Researcher: A protein surface that mixes greasy side chains with charged ones poses a chemical problem: how do you cover the former without stranding the latter away from water? Our target is a DUF126 domain-containing protein from an Acidimicrobiia bacterium.

Its sequence is: MVRYGSTPIIPGEAQGSSLVLDQPLSWWGGVDPVTGTVIDRNHPRRGTCLTGRILILPHGRGSSGGSAVLAESMRLQTAPSALILREVDPILVVGVAAGMELYENTTCPLLVADSVYHRLSTNRPTRVYRDGTIEQS

The starting minibinder, 65 residues long, is: MKEELKELMKIVEKMIERVAEKGNKEKEKIYVELYDLLLEALKEGKSPEEIAEIIKDFYKENFNN

Here is the predicted structure of the unmutated complex.
């Protein structure tokens, strides 16, 4: 069991299998909110389902429409269980905030793990806590 | 960009309505401020990068947990 500290932007608790994306992802045009799947034809993870994962990525890609797609993913229960970013990404922050404010029983903690980002492993049991602690087995 | 920004503003409007229904005056003021910043950005024709910075700075200033 390894523990890392991070900065919670949207605090909460979640657990799931980690999924590390080596490249940024745009929710606008790159994620299908119905299936929870990466649909960007040029993304290395095309075809991968994000639903329920502890998703680890450097940041999103810059379309403000991505907030709406992420919020819709939360409404449809296809969103990741949590987001761990290398850097603050306000489009994703607004997307999660909107999903939580607009819809009942939706959560998606969002953490920034700048200094420890590169130590996080893919496909590992992972928990996140309200204080920004990340545990991986 | 103008259409994408208008869609984001519609989302923020819905957030304002929801928090007002719940009686959360603090969040209501915060999201009204966000709406006003985005409206200004729309009027000024701000770039996608500039809009992302506005939202980033807004969240840092208003949410510290």
């Amino acid at each position: 069991m390894v523990r890392y500290g991070s900065t919670p932007i949207i605090p909460g608790e979640a657990q799931g299998s980690s999924l590390v994306l080596d490249q940024p992802l745009s929710w606008w045009g790159g994620v299908d909110p119905v299936t929870g799947t990466v649909i960007d034809r040029n993304h290395p993870r095309r075809g991968t389902c994000l639903t329920g994962r502890i998703l680890i990525l450097p940041h999103g890609r810059g379309s403000s429409g991505g907030s709406a797609v992420l919020a819709e993913s939360m409404r449809l229960q296809t969103a990741p269980s949590a987001l761990i970013l290398r850097e603050v990404d306000p489009i994703l922050v607004v997307g999660v905030a909107a999903g939580m404010e607009l819809y009942e029983n939706t959560t998606c903690p969002l953490l920034v793990a700048d200094s420890v980002y590169h130590r996080l492993s893919t496909n590992r049991p992972t928990r996140v806590y309200r204080d920004g602690t990340i545990e991986q087995s | 960009m103008k259409e994408e920004l208008k869609e984001l503003m519609k989302i923020v409007e819905k957030m304002i309505e929801r928090v007002a229904e719940k009686g959360n005056k603090e969040k209501e003021k915060i999201y009204v401020e966000l709406y006003d910043l985005l409206l200004e950005a729309l009027k000024e024709g701000k770039s996608p990068e500039e809009i992302a910075e506005i939202i980033k700075d807004f969240y840092k200033e208003n949410f510290n947990n």

Modeller: Every structure and outcome here is a prediction, as none of these binders has been made or tested. Each design mutates the best binder so far, called the reference, and is compared with it.

Researcher: What does N64Q do?

Modeller: N64 sits in a binder loop, with no contacts to assign because the starting design has no reliable placement. The two are about level by the score, and the placement stays uncertain.

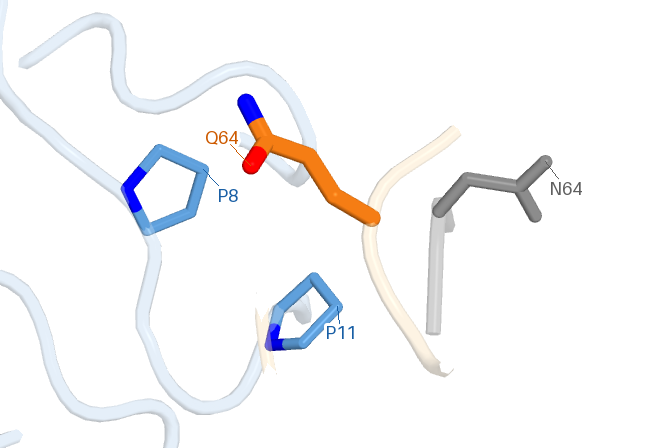
N64Q near target P8 and P11, overlaid on the new pose, with the old side chain gray, the new orange and target residues blue. These views use one predicted model apiece and draw its polar contacts as dashes; the description keeps to bonds found in a majority of the models.

Researcher: And R18Y/A52F, in helices 1 and 3?

Modeller: Neither original residue has a known partner. This design is inferior by the score and equally unplaced, so contacts offer no explanation.

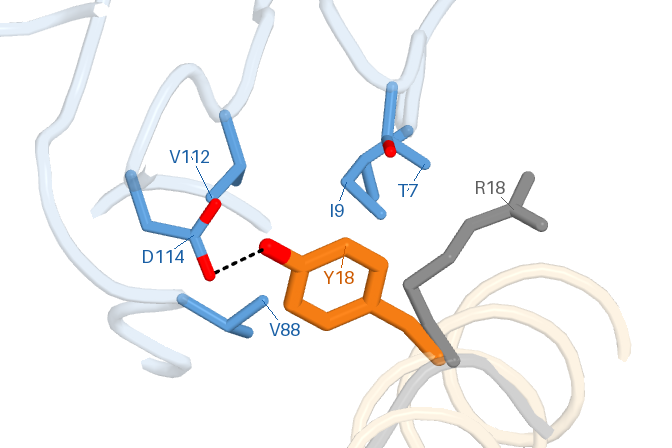
R18Y near target T7, I9 and V88, overlaid on the new pose.

Researcher: What about E4M, in helix 1?

Modeller: E4 also has no assignable contacts. Superior by the score, this design becomes the reference. The binder now has a defined pose, with M4 against target S64 and I91. A flexible nonpolar chain probably suits that isoleucine better than a carboxylate does.

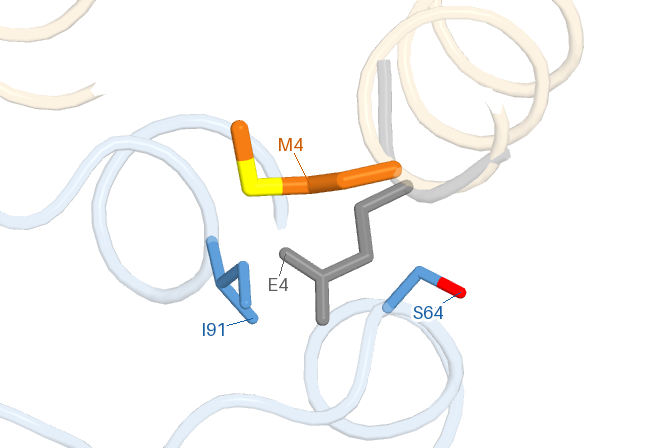
E4M beside target S64 and I91, overlaid on the new pose.

Researcher: How does K27T/A52Y fare?

Modeller: K27, in helix 2, forms a salt bridge with target E101, while A52 rests on target V88 and P90. The result is far inferior by the score, with no dependable pose. The lost charge pair or the tyrosine's bulk could be responsible.

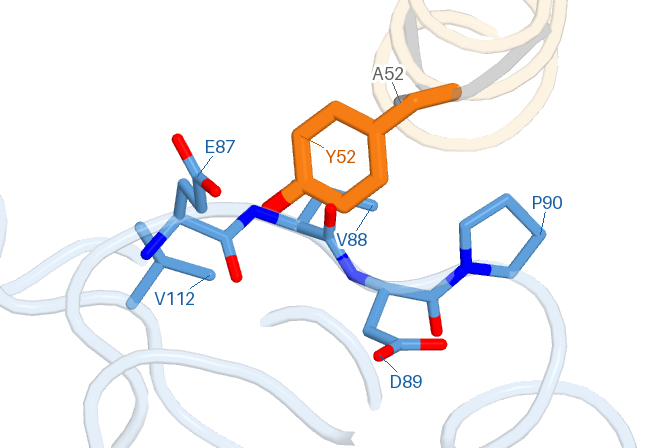
A52Y near target E87, V88 and P90, overlaid on the earlier pose.

Researcher: Back in the loop, what of N64R?

Modeller: N64 now touches target P8 and hydrogen-bonds to its backbone. By the score, arginine is inferior. It makes no lasting contact, which suggests that the short amide fits this backbone better.

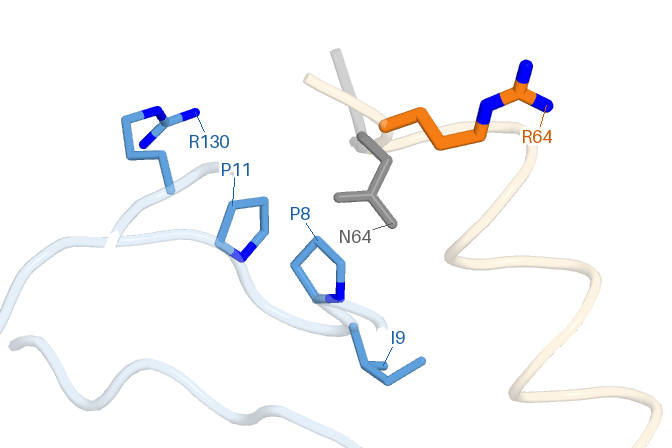
N64R near target P8, I9, P11 and R130.

Researcher: And A52K?

Modeller: The alanine lies against target V88 and P90. Lysine is far superior by the score and joins E4M in the reference. It keeps both contacts and adds a salt bridge to target E87, while binder I11 gains target S67. Its hydrocarbon stem probably covers the nonpolar pair as its amine reaches the acid.

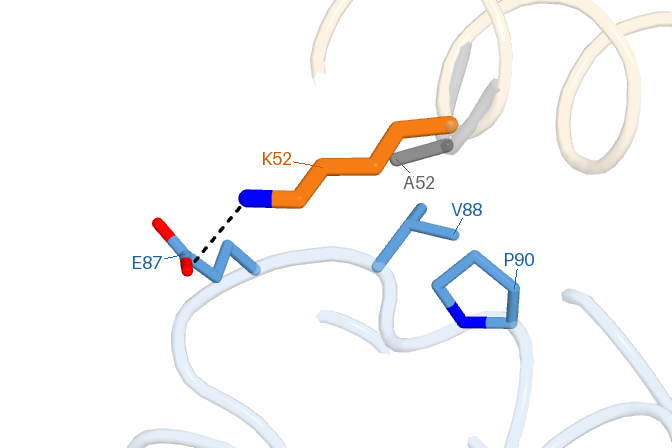
A52K beside target E87, V88 and P90.

Researcher: What happens with L8Q/K27L?

Modeller: L8, in helix 1, nestles among target P90, I91 and V94, and K27 pairs with target E101. This design is far inferior by the score, and its placement becomes uncertain. Either mismatch may contribute: an amide on a greasy patch, or a hydrocarbon beside an acid.

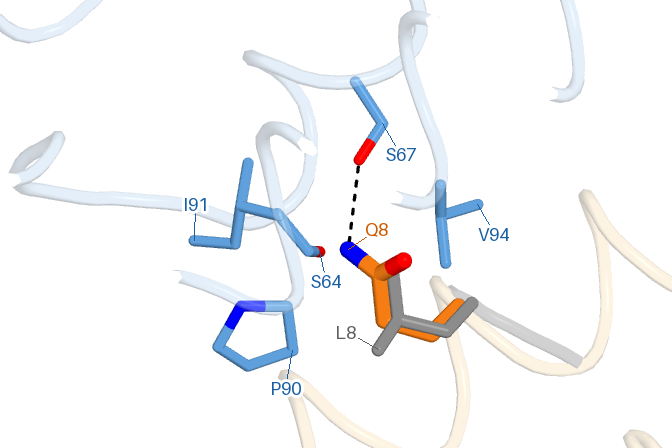
L8Q near target P90, I91 and V94.

Researcher: And with V12L/Y59K?

Modeller: V12, in helix 1, grazes target V94, while Y59, in helix 3, covers target I9, I10, V93 and A97. The score rates the pair far inferior, and no clear pose remains. I suspect the charge on that nonpolar surface, though neither mutation is isolated.

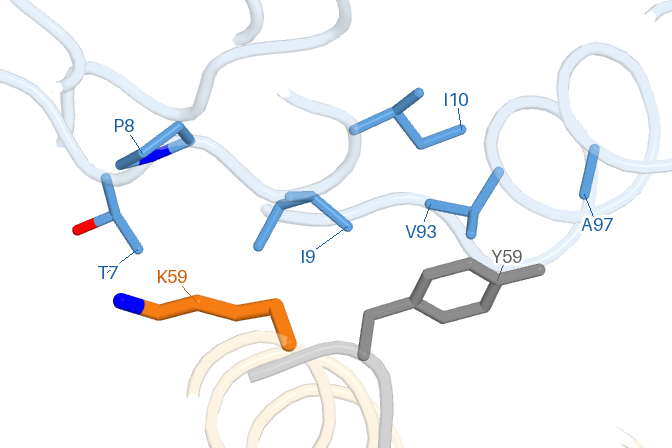
Y59K near target I9, I10, V93 and A97.

Researcher: What does K52M do?

Modeller: K52 bridges to target E87 and leans on target V88 and P90. Methionine is far inferior by the score, leaving the binder unplaced. It is similarly long but neutral, so charge probably matters. Yet alanine holds a pose without the bridge, so that explanation is incomplete.

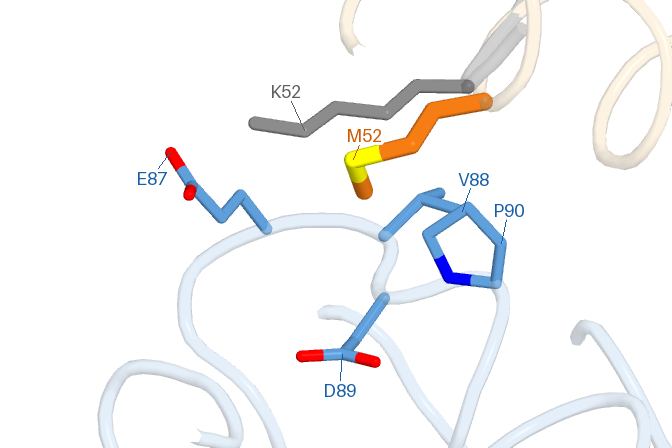
K52M near target E87, V88 and P90, overlaid on the earlier pose.

Researcher: How about L8I/V19L, both in helix 1?

Modeller: L8 meets target P90, I91 and V94, and V19 just brushes target E101. Although conservative, the pair is far inferior by the score and has no trustworthy pose. Both positions stay nonpolar, so shape is the likelier cause, perhaps isoleucine's branch near the backbone.

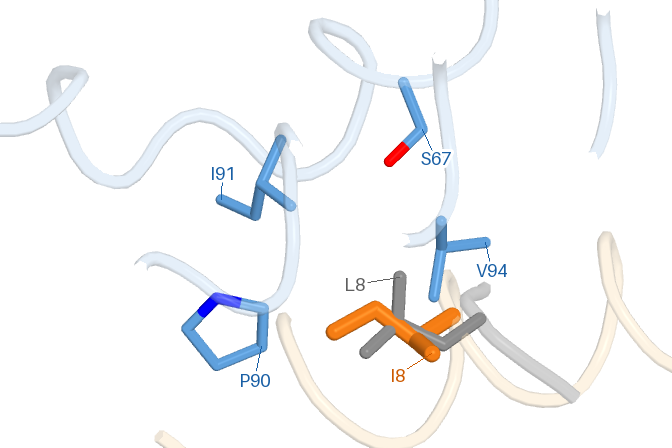
L8I near target S67, P90, I91 and V94.

Researcher: And M4F?

Modeller: M4 rests against target I91. Phenylalanine comes out far inferior by the score, without a settled placement. A rigid ring may not fit where methionine can bend.

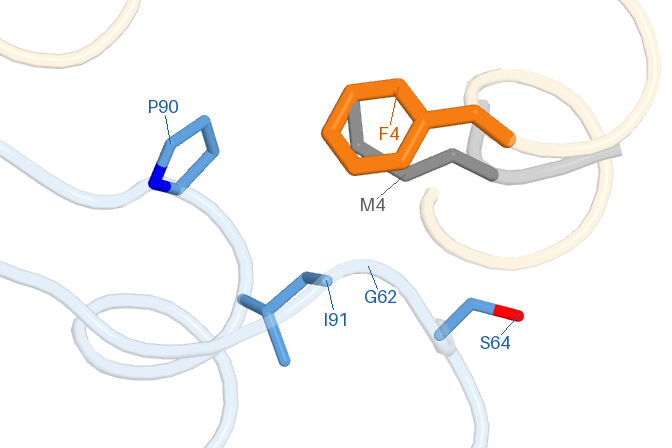
M4F near target G62, S64, P90 and I91.

Researcher: What about M4Q?

Modeller: It replaces the same contact with target I91, and is also far inferior by the score. Q4 touches and hydrogen-bonds to target S63, with a backbone hydrogen bond to target S64. The pose shifts, and despite some gains elsewhere, binder I11 leaves target V94 and binder I51 leaves target P90. The polar bonds apparently cannot repay the lost nonpolar packing.

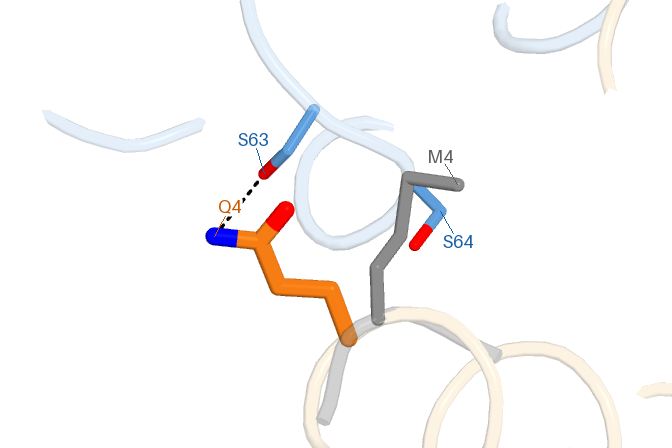
M4Q beside target S63 and S64, overlaid on the new pose.

Researcher: How does Y59I compare?

Modeller: The tyrosine spans target I9, I10, V93 and A97. By the score, isoleucine is far inferior. It reaches only target P90 and V93, while binder M4 loses target I91 and binder I11 loses target V94. This patch seems to need the breadth of a ring.

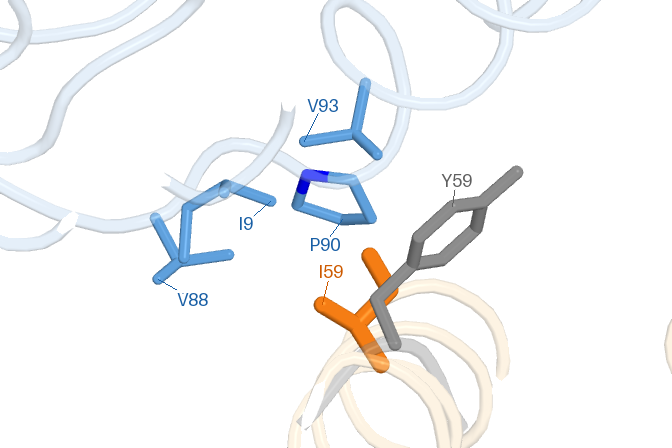
Y59I near target I9, P90 and V93, overlaid on the new pose.

Researcher: And L8F/K27R?

Modeller: L8 occupies the patch of target P90, I91 and V94, and K27 bridges to target E101. The design is far inferior by the score and cannot be placed reliably. Both mutations preserve chemical character but add bulk, so crowding at either site is plausible.

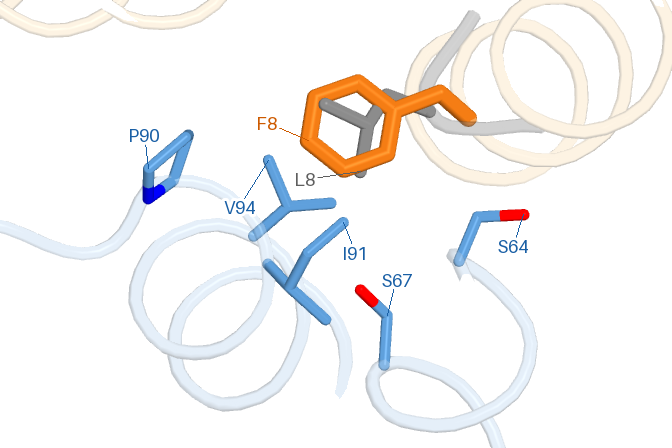
L8F near target P90, I91 and V94.

Researcher: What comes of K14L/Y59F?

Modeller: K14, in helix 1, skims target L102, and Y59 lies over target I9, I10, V93 and A97. This design is far superior by the score, and both mutations enter the reference. L14 still only skims, while F59 keeps all those partners but I10. Binder K60 gains target T7 and I9, binder I11 trades target S67 for A68, and binder K52 leaves target V88. Removing a hydroxyl from a greasy patch may help, as may leucine's tendency to form helices, but their effects cannot be separated.

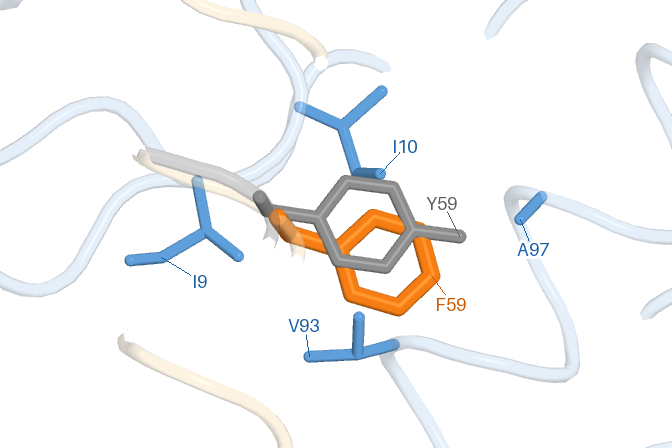
Y59F near target I9, I10, V93 and A97.

Researcher: What about V12T/V19Q?

Modeller: V12 lightly touches target V94, and V19 now sits against target E101. The score is essentially unchanged, so the reference stays. T12 has no persistent contact, Q19 hydrogen-bonds to target E101, and binder K52 regains target V88. These positions may tolerate polar groups, or the two effects may cancel.

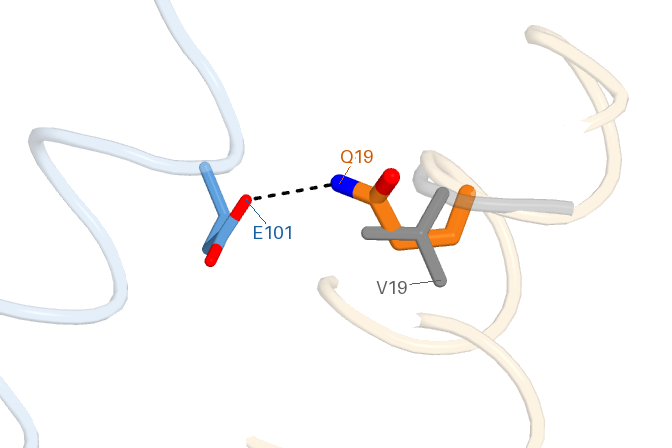
V19Q beside target E101.

Researcher: And E7L/R18F, in helix 1?

Modeller: E7 lies along target S64 and G65, and R18 against target L102. The pair proves far inferior by the score. L7 keeps only S64, while F18 touches target E101 and L102. Binder F63 gains target P11, but binder L8, I11 and M15 lose target P90, A68 and E101 respectively, suggesting that helix 1 sits less well.

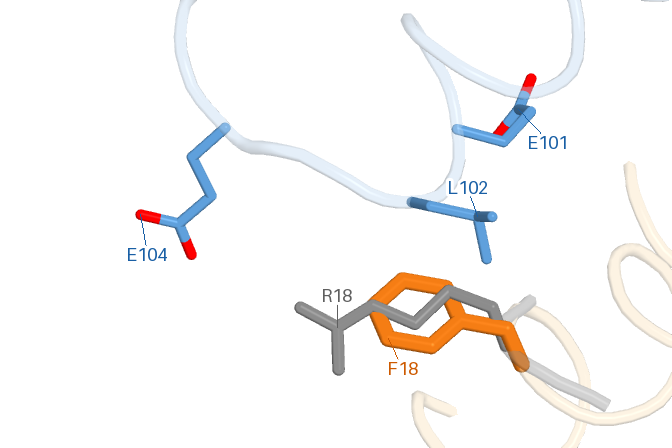
R18F near target E101, L102 and E104.

Researcher: Which design is best overall?

Modeller: The one carrying E4M/K14L/A52K/Y59F, which is far superior to the start by the score and has a confidently predicted interface.

Its sequence is: MKEMLKELMKIVELMIERVAEKGNKEKEKIYVELYDLLLEALKEGKSPEEIKEIIKDFFKENFNN

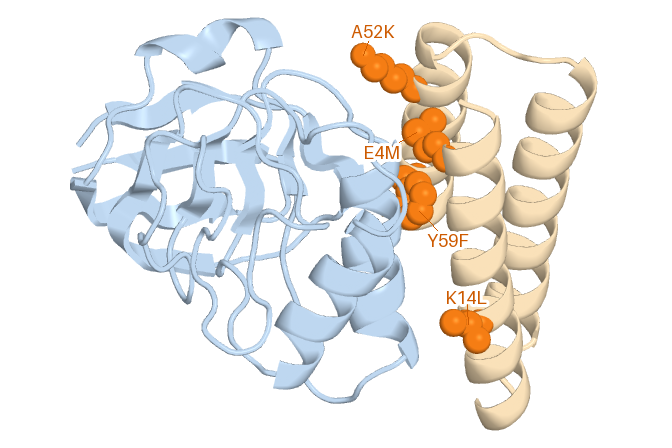
The whole final complex, with the target pale blue, the binder pale orange and the side chains of E4M/K14L/A52K/Y59F as orange spheres.

Researcher: So what does this target want from a binder?

Modeller: The predictions favor closely fitted nonpolar side chains along the target helix from P90 to A98, supplied by binder M4, L8, I11, M15, I51, I55 and F59. They prefer flexible methionine at binder position 4 and an aromatic ring at 59. Leucine looks safest at 8, though its replacements all come with another mutation.

Around that core, they favor specific polar partners: binder K52 for target E87, binder K27 and Y31 for target E101, and binder N64 for the backbone of target P8. In the binder, they argue against phenylalanine or polar side chains at 4, methionine at 52, isoleucine at 59 and arginine at 64. Avoid adding bulk or hydrogen bonds at the cost of packing that is already in place.